# Side-chain replacements in a minibinder for an LmbE family protein

The target is an LmbE family protein from Bacillales. Its binding site combines a hydrophobic patch, a glutamate-rich helix and loops bearing histidines and positively charged residues.

Target sequence: MEEKRKIVAVFAHPDDETFICGGTLAHYAKQGVHITLICATKGEMGRRMGNPPFVNRETMPMLREQELIAACRELGILDLKFLEIRDKMVEFEDENILVQRIFSILDEVRPQVLLTFHEKLGGHPDHCAIGKAATLAFQKITSPKYKPSLYFIAFEEMLLEAGELGYTDKKIKVINVKDSLYEKMLASRAHRSQSELEAGLWQSDSEAIKSIRKQEYFLCDEKIDKSEKDSLFT

The starting minibinder, 76 residues long: LEEIVKALDNAKSLEEFVYAFSKLQRLYYANRKDPEIRRVMKAMAKRLKEKAEANGLNALSFRRMFPSADDVDDDQ

Here is the predicted structure of the unmutated complex.
């Protein structure tokens, strides 16, 4: 019996999954891949509160959670898990505890693909911290018959910096997401508190889709065969 | 700091500017209390936003990779 394909994505804040790699997640969800999203925080310290304002600091986490649930529905993410760490505090969390929490989920789900931030390319300390913890959790996998892949999200504009860390062309996967631009648009709109001021996104659907990139980039520590550059699954 | 600012000032493309800005971002998060670093970050964040708009970049994705450009305003 063929094993169902599974992705676990580990990110810091509601909207990371959509704005960075929502096209890829929707692309694979349409193929029947089971996607679990681990979101470390509920984004309590987000700056965007609407125009006119419709949320405050006390209500922001509930709103961001509902927005993330709606975005997951649009992307086809059926399993959402919060670590319930306060926004901007992930970097201060006990690393061993965080690693163990992520590892427990990985051990239960047993995905073929793990997605997260690279610990040196995440930008924000919370991104770097959750990426490091997910990487360490991945490294605890020792089963000889279970050999998952770890990928780090990247932007095209980051590839020069990634190259300094050794991620040359042979360590970069490029996923065509043309078939999932609509889902990424809808998920981006579901994050209303964070996206409503982006005018291009809120134009007609056809104009909004033109503003969405049709390729998403992923870094891999292992050299990639040419035949596998366009897929996260081997 | 001076080498990073020189690189930002001399950047001839968005890619070169982003490369230097990423180094500034790391320095910023390591030194949030330093008033000189905060001042430089505010100035370069404004320039980054202008360059992104001029190149038609999607602001939402961009904001996720360069959160320091927004965070510097919160740290006032």
């Amino acid at each position: 019996m063929e094993e169902k394909r599974k992705i676990v994505a580990v990110f810091a804040h509601p909207d990371d999954e959509t704005f960075i790699c929502g096209g890829t997640l929707a692309h694979y969800a349409k193929q029947g891949v089971h996607i679990t999203l681990i979101c470390a925080t509920k984004g309590e310290m987000g700056r965007r509160m609407g125009n006119p304002p419709f949320v405050n600091r006390e209500t922001m986490p509930m709103l961001r959670e509902q927005e993330l649930i709606a975005a997951c529905r649009e992307l086809g993410i059926l399993d959402l898990k919060f670590l319930e760490i306060r926004d901007k505090m992930v970097e201060f969390e006990d690393e061993n505890i965080l690693v163990q929490r992520i590892f427990s989920i990985l051990d239960e789900v047993r995905p073929q693909v793990l997605l997260t931030f690279h610990e040196k390319l995440g930008g924000h300390p919370d991104h770097c911290a959750i990426g490091k913890a997910a990487t360490l959790a991945f490294q605890k996998i020792t089963s000889p018959k279970y050999k998952p892949s770890l990928y780090f999200i990247a932007f095209e504009e980051m590839l020069l910096e990634a190259g300094e860390l050794g991620y040359t062309d042979k360590k970069i996967k490029v996923i065509n997401v043309k078939d999932s631009l609509y889902e990424k648009m809808l998920a981006s709109r579901a994050h209303r508190s964070q996206s409503e001021l982006e005018a291009g996104l809120w134009q007609s659907d056809s104009e909004a889709i033109k503003s969405i990139r049709k390729q998403e980039y992923f870094l891999c520590d292992e050299k990639i065969d040419k035949s596998e550059k366009d897929s996260l699954f081997t | 700091l001076e080498e990073i600012v020189k690189a930002l000032d001399n950047a001839k493309s968005l890619e070169e500017f982003v490369y230097a800005f990423s180094k500034l971002q790391r320095l910023y998060y390591a030194n949030r209390k330093d008033p000189e670093i905060r001042r430089v970050m505010k100035a370069m964040a404004k320039r980054l936003k202008e360059k992104a708009e001029a190149n038609g970049l999607n602001a939402l994705s961009f904001r996720r990779m360069f959160p320091s450009a927004d965070d510097v305003d919160d740290d006032q």

All structures and changes in binding described here are computed predictions, not measurements. Each trial alters the binder and is compared with the baseline, the best design so far.

## Arginine at 18, histidine at 22

The binder's Val18 rests against target Glu157, and its Ser22 hydrogen-bonds to target Glu161. How does it fare with arginine in place of Val18 and histidine in place of Ser22?

It probably underperforms the baseline by a wide margin. No reliable bound arrangement emerges. The larger side chains may crowd the target's helix, but neither can be blamed alone.

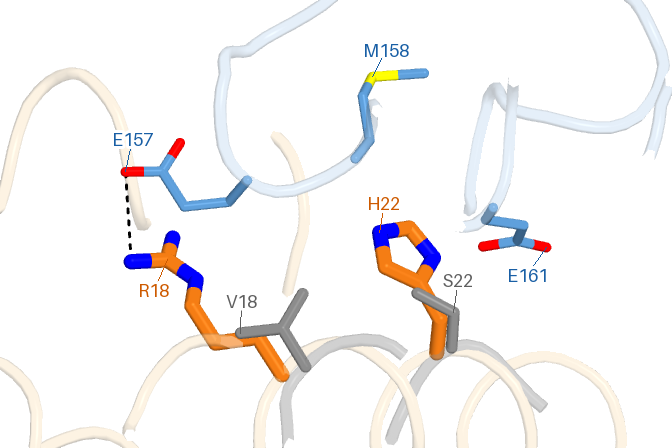
Arginine in place of Val18 and histidine in place of Ser22, with old side chains gray, new ones orange and target Glu157, Met158 and Glu161 blue. Here and below, any dashes link polar atoms that lie close in one sampled model; some don't hold up in repeat predictions, and the text doesn't count them.

## Histidine at 19

The binder's Tyr19 lies against target Leu160, Glu161 and Glu164, hydrogen-bonding to the last. Is histidine in place of Tyr19 beneficial?

No, it is predicted to be inconsequential, and the baseline stays. Histidine keeps the same contacts, suggesting that a smaller ring serves if it can still donate a hydrogen bond.

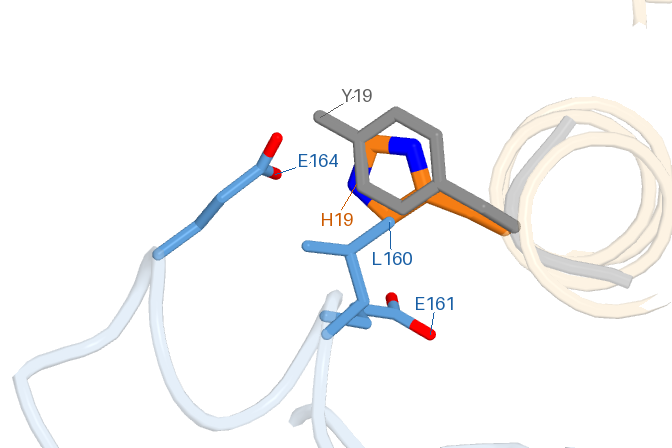
Histidine in place of Tyr19, beside target Leu160, Glu161 and Glu164.

## Alanine at 15 and 74

The binder's Glu15 touches target Leu160, and its Asp74 forms a salt bridge with target Arg47. Does alanine in place of both leave the target more firmly bound?

Yes, more firmly in the prediction, and this becomes the baseline. Ala15 only grazes the target, while Ala74 still touches Arg47. Binder Leu14, Lys49 and Leu57 gain contacts with target Glu157, Glu198 and Arg213, respectively. A shift in seating may outweigh the lost salt bridge, though either replacement could be responsible.

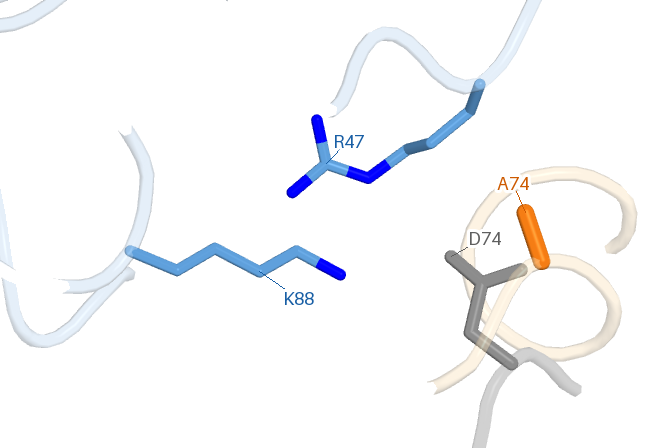
Alanine in place of Asp74, near target Arg47 and Lys88.

## Leucine at 29, asparagine at 70

The binder's Tyr29 covers target Gly123, His124 and Pro125, while its Asp70 brushes target Arg47. Would leucine in place of Tyr29 and asparagine in place of Asp70 raise or lower binding?

They are expected to lower it sharply. The binder can no longer be placed with confidence. Leucine may be a poor substitute for a flat ring against this loop, although losing the charge at 70 could also matter.

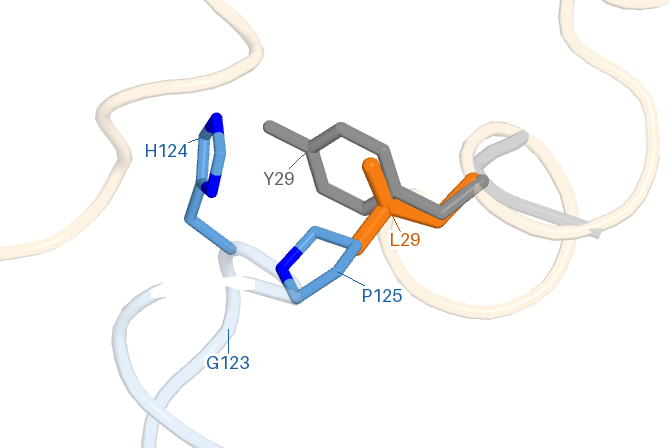
Leucine in place of Tyr29, overlaid on the earlier design's pose beside target Gly123, His124 and Pro125.

## Glutamine at 14, arginine at 15

The binder's Leu14 leans on target Glu157, and its Ala15 scarcely reaches target Glu157 and Leu160. Would glutamine in place of Leu14 and arginine in place of Ala15 make binding worse or better?

Worse, the prediction says. Yet Gln14 hydrogen-bonds to target Glu157, and Arg15 forms a salt bridge with target Glu156. These polar contacts may not repay the cost of shedding water and giving up leucine's hydrophobic surface.

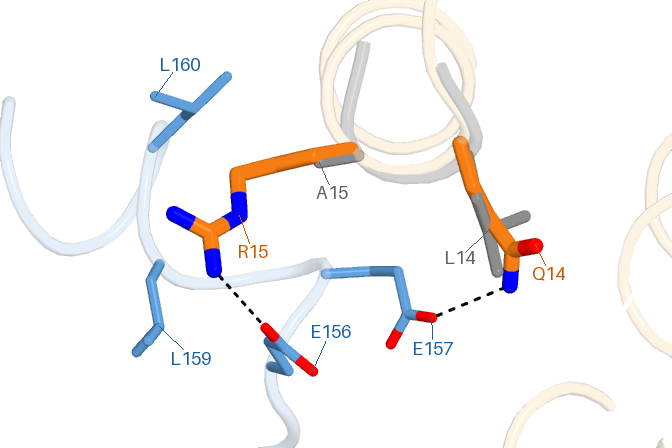
Glutamine in place of Leu14 and arginine in place of Ala15, near target Glu156, Glu157 and Leu160.

## Leucine at 62, glutamate at 71

The binder's Phe62 contacts target Phe155 and Glu157, and its Asp71 skims target Arg47. How does a design with leucine in place of Phe62 and glutamate in place of Asp71 compare?

It probably matches the baseline, and is not kept. Leu62 retains the Phe155 contact, and Glu71 settles against Arg47. Preserving hydrophobicity at one position and charge at the other may be enough.

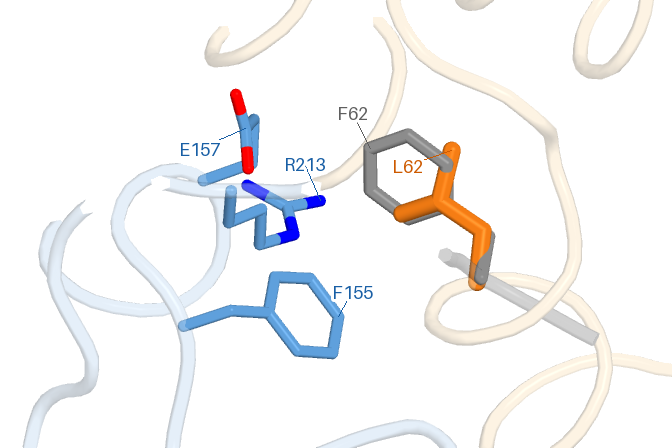
Leucine in place of Phe62, with target Phe155, Glu157 and Arg213.

## Lysine at 15, phenylalanine at 65

The binder's Ala15 makes little contact, whereas its Met65 nestles among target Ile20, Phe117, Gly122, Ile153, Phe155 and Met158. Are lysine in place of Ala15 and phenylalanine in place of Met65 beneficial?

No, the pair makes no appreciable difference to predicted binding. Lys15 forms a salt bridge with target Glu156, and Phe65 occupies the same hydrophobic patch while also reaching target Leu121. The added contacts bring no evident reward, so the baseline stands.

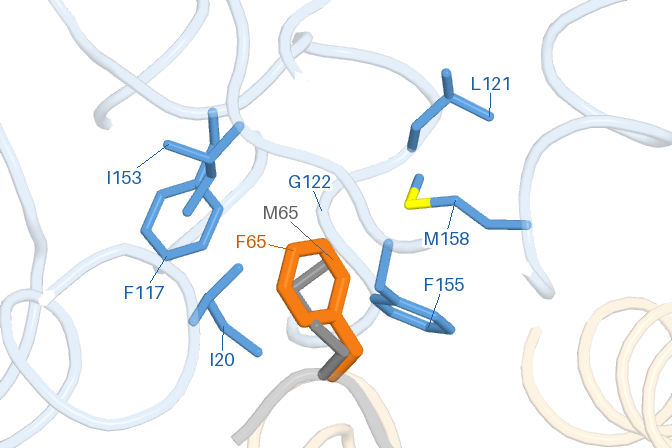
Phenylalanine in place of Met65, among target Ile20, Phe117, Leu121, Phe155 and Met158.

## Phenylalanine at 19, serine at 70

The binder's Tyr19 hydrogen-bonds to target Glu164, and its Asp70 lightly touches target Arg47. Is the target held more firmly with phenylalanine in place of Tyr19 and serine in place of Asp70?

No, far less firmly, as modelled. Phe19 keeps the ring contacts but lacks the hydrogen bond, and Ser70 rests against Arg47. Binder Asn58 also loses its backbone hydrogen bond to target Ser211. Since histidine at 19 keeps the Glu164 bond and is tolerated, the missing hydroxyl is a plausible cause, but serine may contribute.

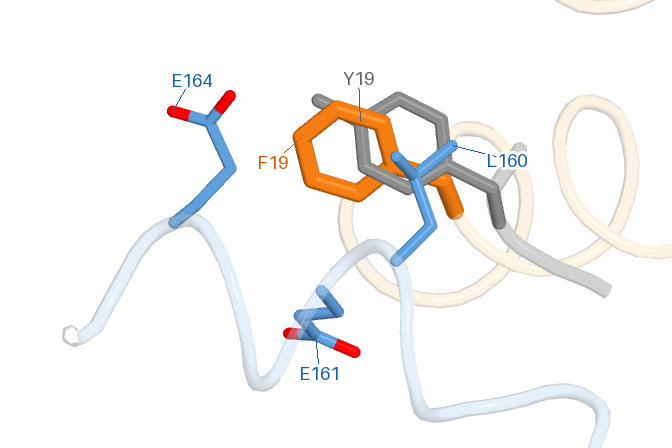
Phenylalanine in place of Tyr19, beside target Leu160, Glu161 and Glu164.

## Glutamate at 15, leucine at 65

The binder's Ala15 grazes target Glu157 and Leu160, and its Met65 sits in the hydrophobic patch. Would glutamate in place of Ala15 and leucine in place of Met65 make binding worse or better?

Better, by prediction, and both enter the baseline. The restored Glu15 touches target Leu160 and hydrogen-bonds to its backbone, while Leu65 keeps methionine's partners. Less flexible than methionine, leucine may lose less freedom on binding, though this trial does not separate the two replacements.

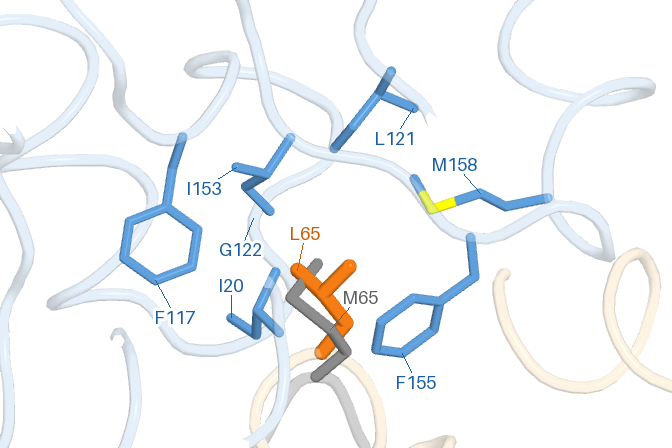
Leucine in place of Met65, among target Ile20, Phe117, Ile153, Phe155 and Met158.

## Tyrosine at 59, arginine at 60

The binder's Ala59 just reaches target Glu198, and its Leu60 presses against target Phe19, Ser195 and Glu198. Would tyrosine in place of Ala59 and arginine in place of Leu60 raise or lower binding?

Predicted binding falls steeply. Tyr59 hardly engages, while Arg60 forms a salt bridge with Glu198 and a hydrogen bond to target Gln194. Meanwhile, binder Lys49 loses its own bridge to Glu198, and binder Asn58 and Ser61 lose backbone hydrogen bonds to the target. The added bulk may unseat this binder loop.

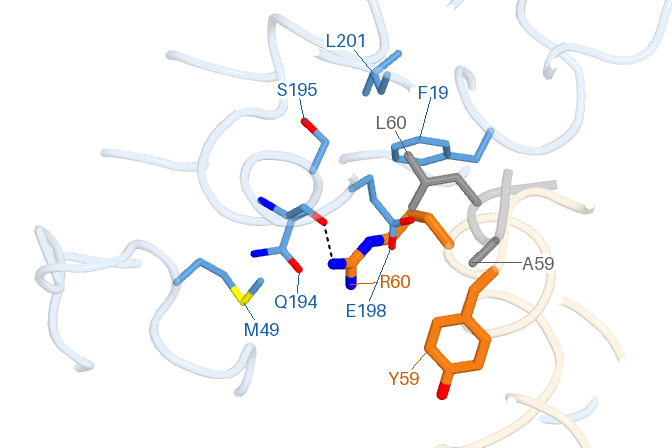
Tyrosine in place of Ala59 and arginine in place of Leu60, near target Phe19, Gln194 and Glu198.

## Leucine at 62, tyrosine at 63

The binder's Phe62 now touches target Glu157, while its Arg63 contacts target Phe19 and Arg48 and hydrogen-bonds to target Gln194. How does the design fare with leucine in place of Phe62 and tyrosine in place of Arg63?

It probably falls far short of the baseline. Leu62 meets target Phe155, and Tyr63 keeps only the Arg48 contact. Because Leu62 is tolerated in an earlier pairing, losing arginine's reach and hydrogen bonding is the likelier cause.

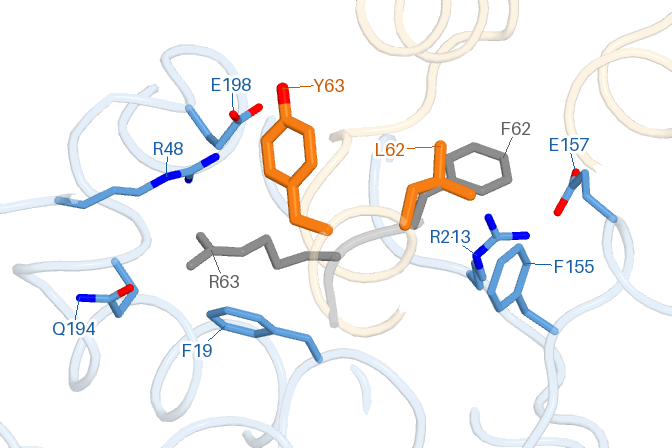
Leucine in place of Phe62 and tyrosine in place of Arg63, with target Phe19, Arg48, Phe155 and Gln194.

## Lysine at 15, glutamate at 70

The binder's Glu15 hydrogen-bonds to target Leu160, and its Asp70 now forms a salt bridge with target Arg48. Is there any benefit to lysine in place of Glu15 and glutamate in place of Asp70?

No, the computed effect is negligible, and neither is kept. Lys15 pairs with target Glu156, while Glu70 finds no lasting partner. The changes may cancel, or these contacts may simply matter little.

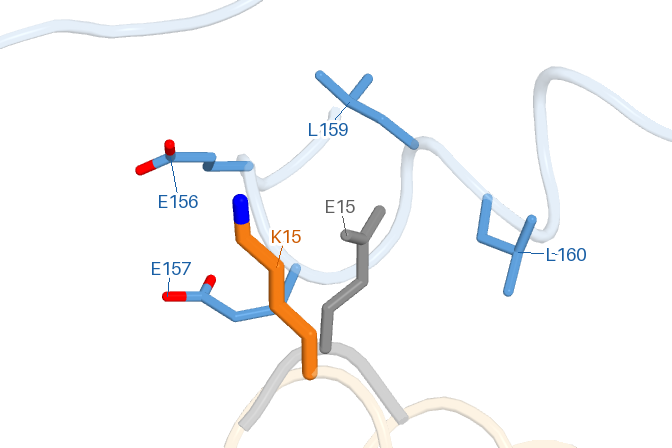
Lysine in place of Glu15, near target Glu156, Glu157 and Leu160.

## Serine at 29, methionine at 64

The binder's Tyr29 covers the loop around target His124. Its Arg64 contacts target His13, Phe19 and Ile20, forms salt bridges with target Asp15 and Asp16, and hydrogen-bonds through its backbone to target His127. Do serine in place of Tyr29 and methionine in place of Arg64 give a firmer hold?

No, the predicted hold is much weaker, and no dependable complex emerges. Both trials that remove Tyr29 end this way, which points toward its ring, although neither changes it alone.

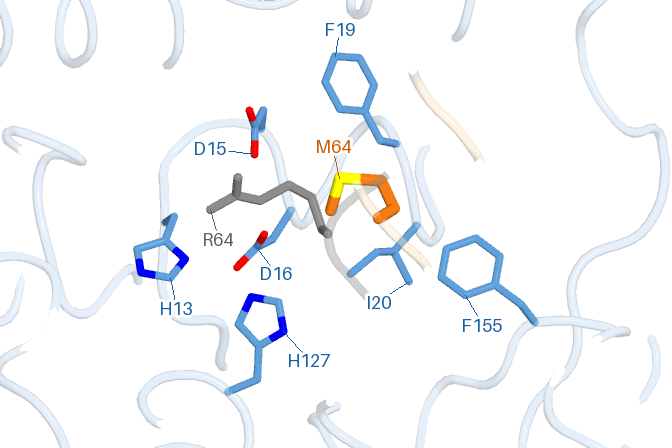
Methionine in place of Arg64, with target His13, Asp15, Asp16 and His127.

## Proline at 64

The baseline still has Arg64, paired with target Asp15 and Asp16. Would proline in place of Arg64 make binding worse or better?

Better, according to the prediction, and proline joins the baseline. Pro64 fits against target Asp16, Ile20 and Phe117 and keeps the backbone bond to target His127, while binder Arg63 takes over the salt bridge to Asp15. Proline may stiffen the loop in a suitable shape and avoid the cost of burying a charge. Arginine is evidently dispensable here, which adds to the suspicion on Ser29 in the previous trial.

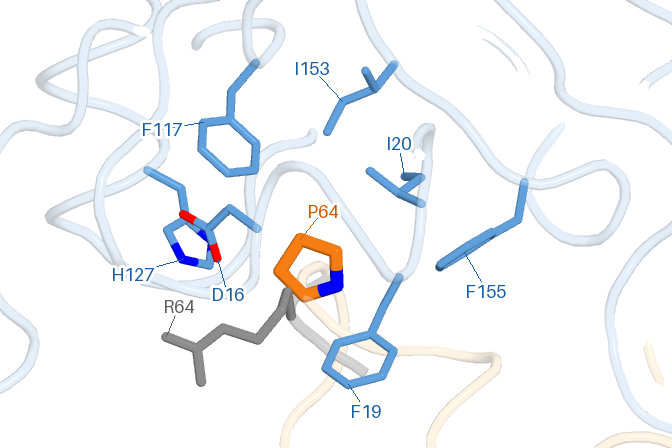
Proline in place of Arg64, among target Asp16, Ile20, Phe117 and His127.

## Glutamate at 74

The binder's Ala74 touches target Arg47, and its backbone hydrogen-bonds to target Lys88. Would glutamate in place of Ala74 raise or lower binding?

Neither: binding is expected to stay about the same, so alanine remains. Glu74 keeps those contacts, reaches target Gly46 and hydrogen-bonds to the backbone of Arg47. Competition from water may leave these additions worth little.

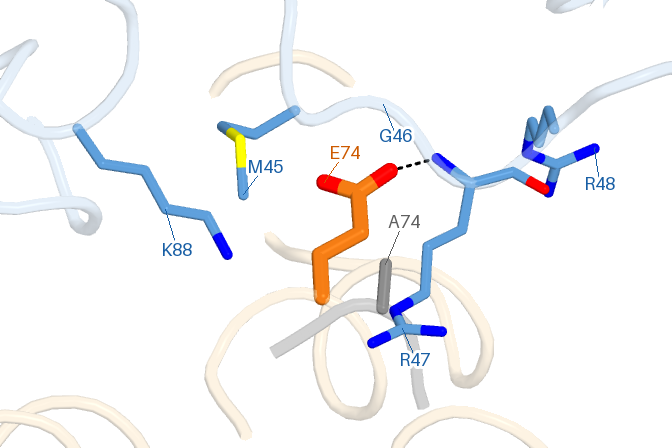
Glutamate in place of Ala74, near target Gly46, Arg47 and Lys88.

## Tyrosine at 66

The binder's Phe66 sits against target Phe155. How does tyrosine in place of Phe66 affect the design?

It probably matches the baseline, which is retained. Tyr66 keeps the Phe155 contact, suggesting that the ring does the work with or without a hydroxyl. Binder Pro64 trades its hydrogen bond to target His127 for simple contact.

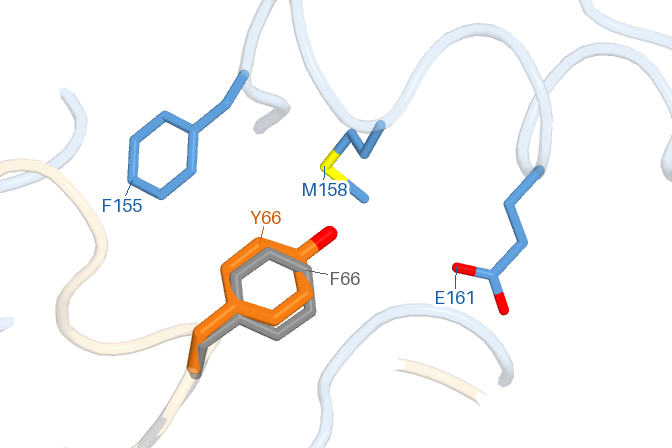
Tyrosine in place of Phe66, beside target Phe155, Met158 and Glu161.

## What this target wants from a binder

The best design overall carries proline in place of Arg64, leucine in place of Met65 and alanine in place of Asp74. It is predicted to bind far better than the start, with a confidently modelled interface.

Its sequence: LEEIVKALDNAKSLEEFVYAFSKLQRLYYANRKDPEIRRVMKAMAKRLKEKAEANGLNALSFRPLFPSADDVDADQ

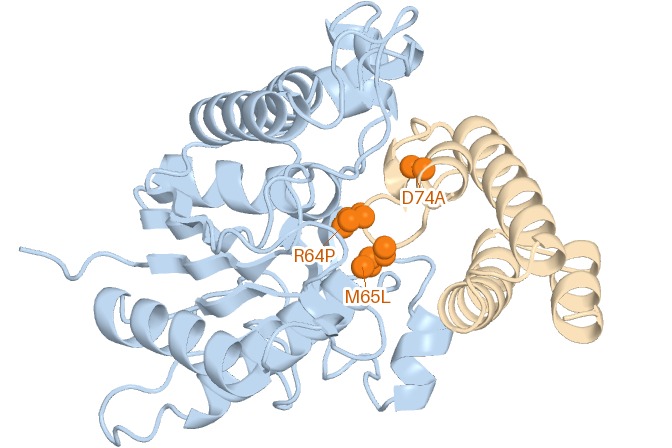
The final complex, with the target pale blue, the binder pale orange and side chains that differ from the start as orange spheres.

The predictions favor a largely hydrophobic binder loop: Leu60 against target Phe19, Pro64 and Leu65 against target Ile20 and Phe117, and hydrophobic or aromatic side chains at 62 and 66 against target Phe155. Binder Arg63 supplies polar links to target Asp15 and Gln194. Of the retained replacements, only proline has its benefit shown in isolation.

Along the binder's second helix, they favor leucine at 14, small residues at 18 and 22, a hydrogen-bonding ring at 19 and tyrosine at 29, though most of this evidence comes from paired replacements. Binder position 15 appears to accept either charge, and 74 takes alanine or glutamate. An acidic residue is the cautious choice at 70.

The predictions argue against adding bulk at binder positions 18 and 22 or 59 and 60, removing the ring at 29, or putting tyrosine at 63. They also suggest that a new salt bridge is a poor trade when it disturbs the loop's backbone contacts with the target.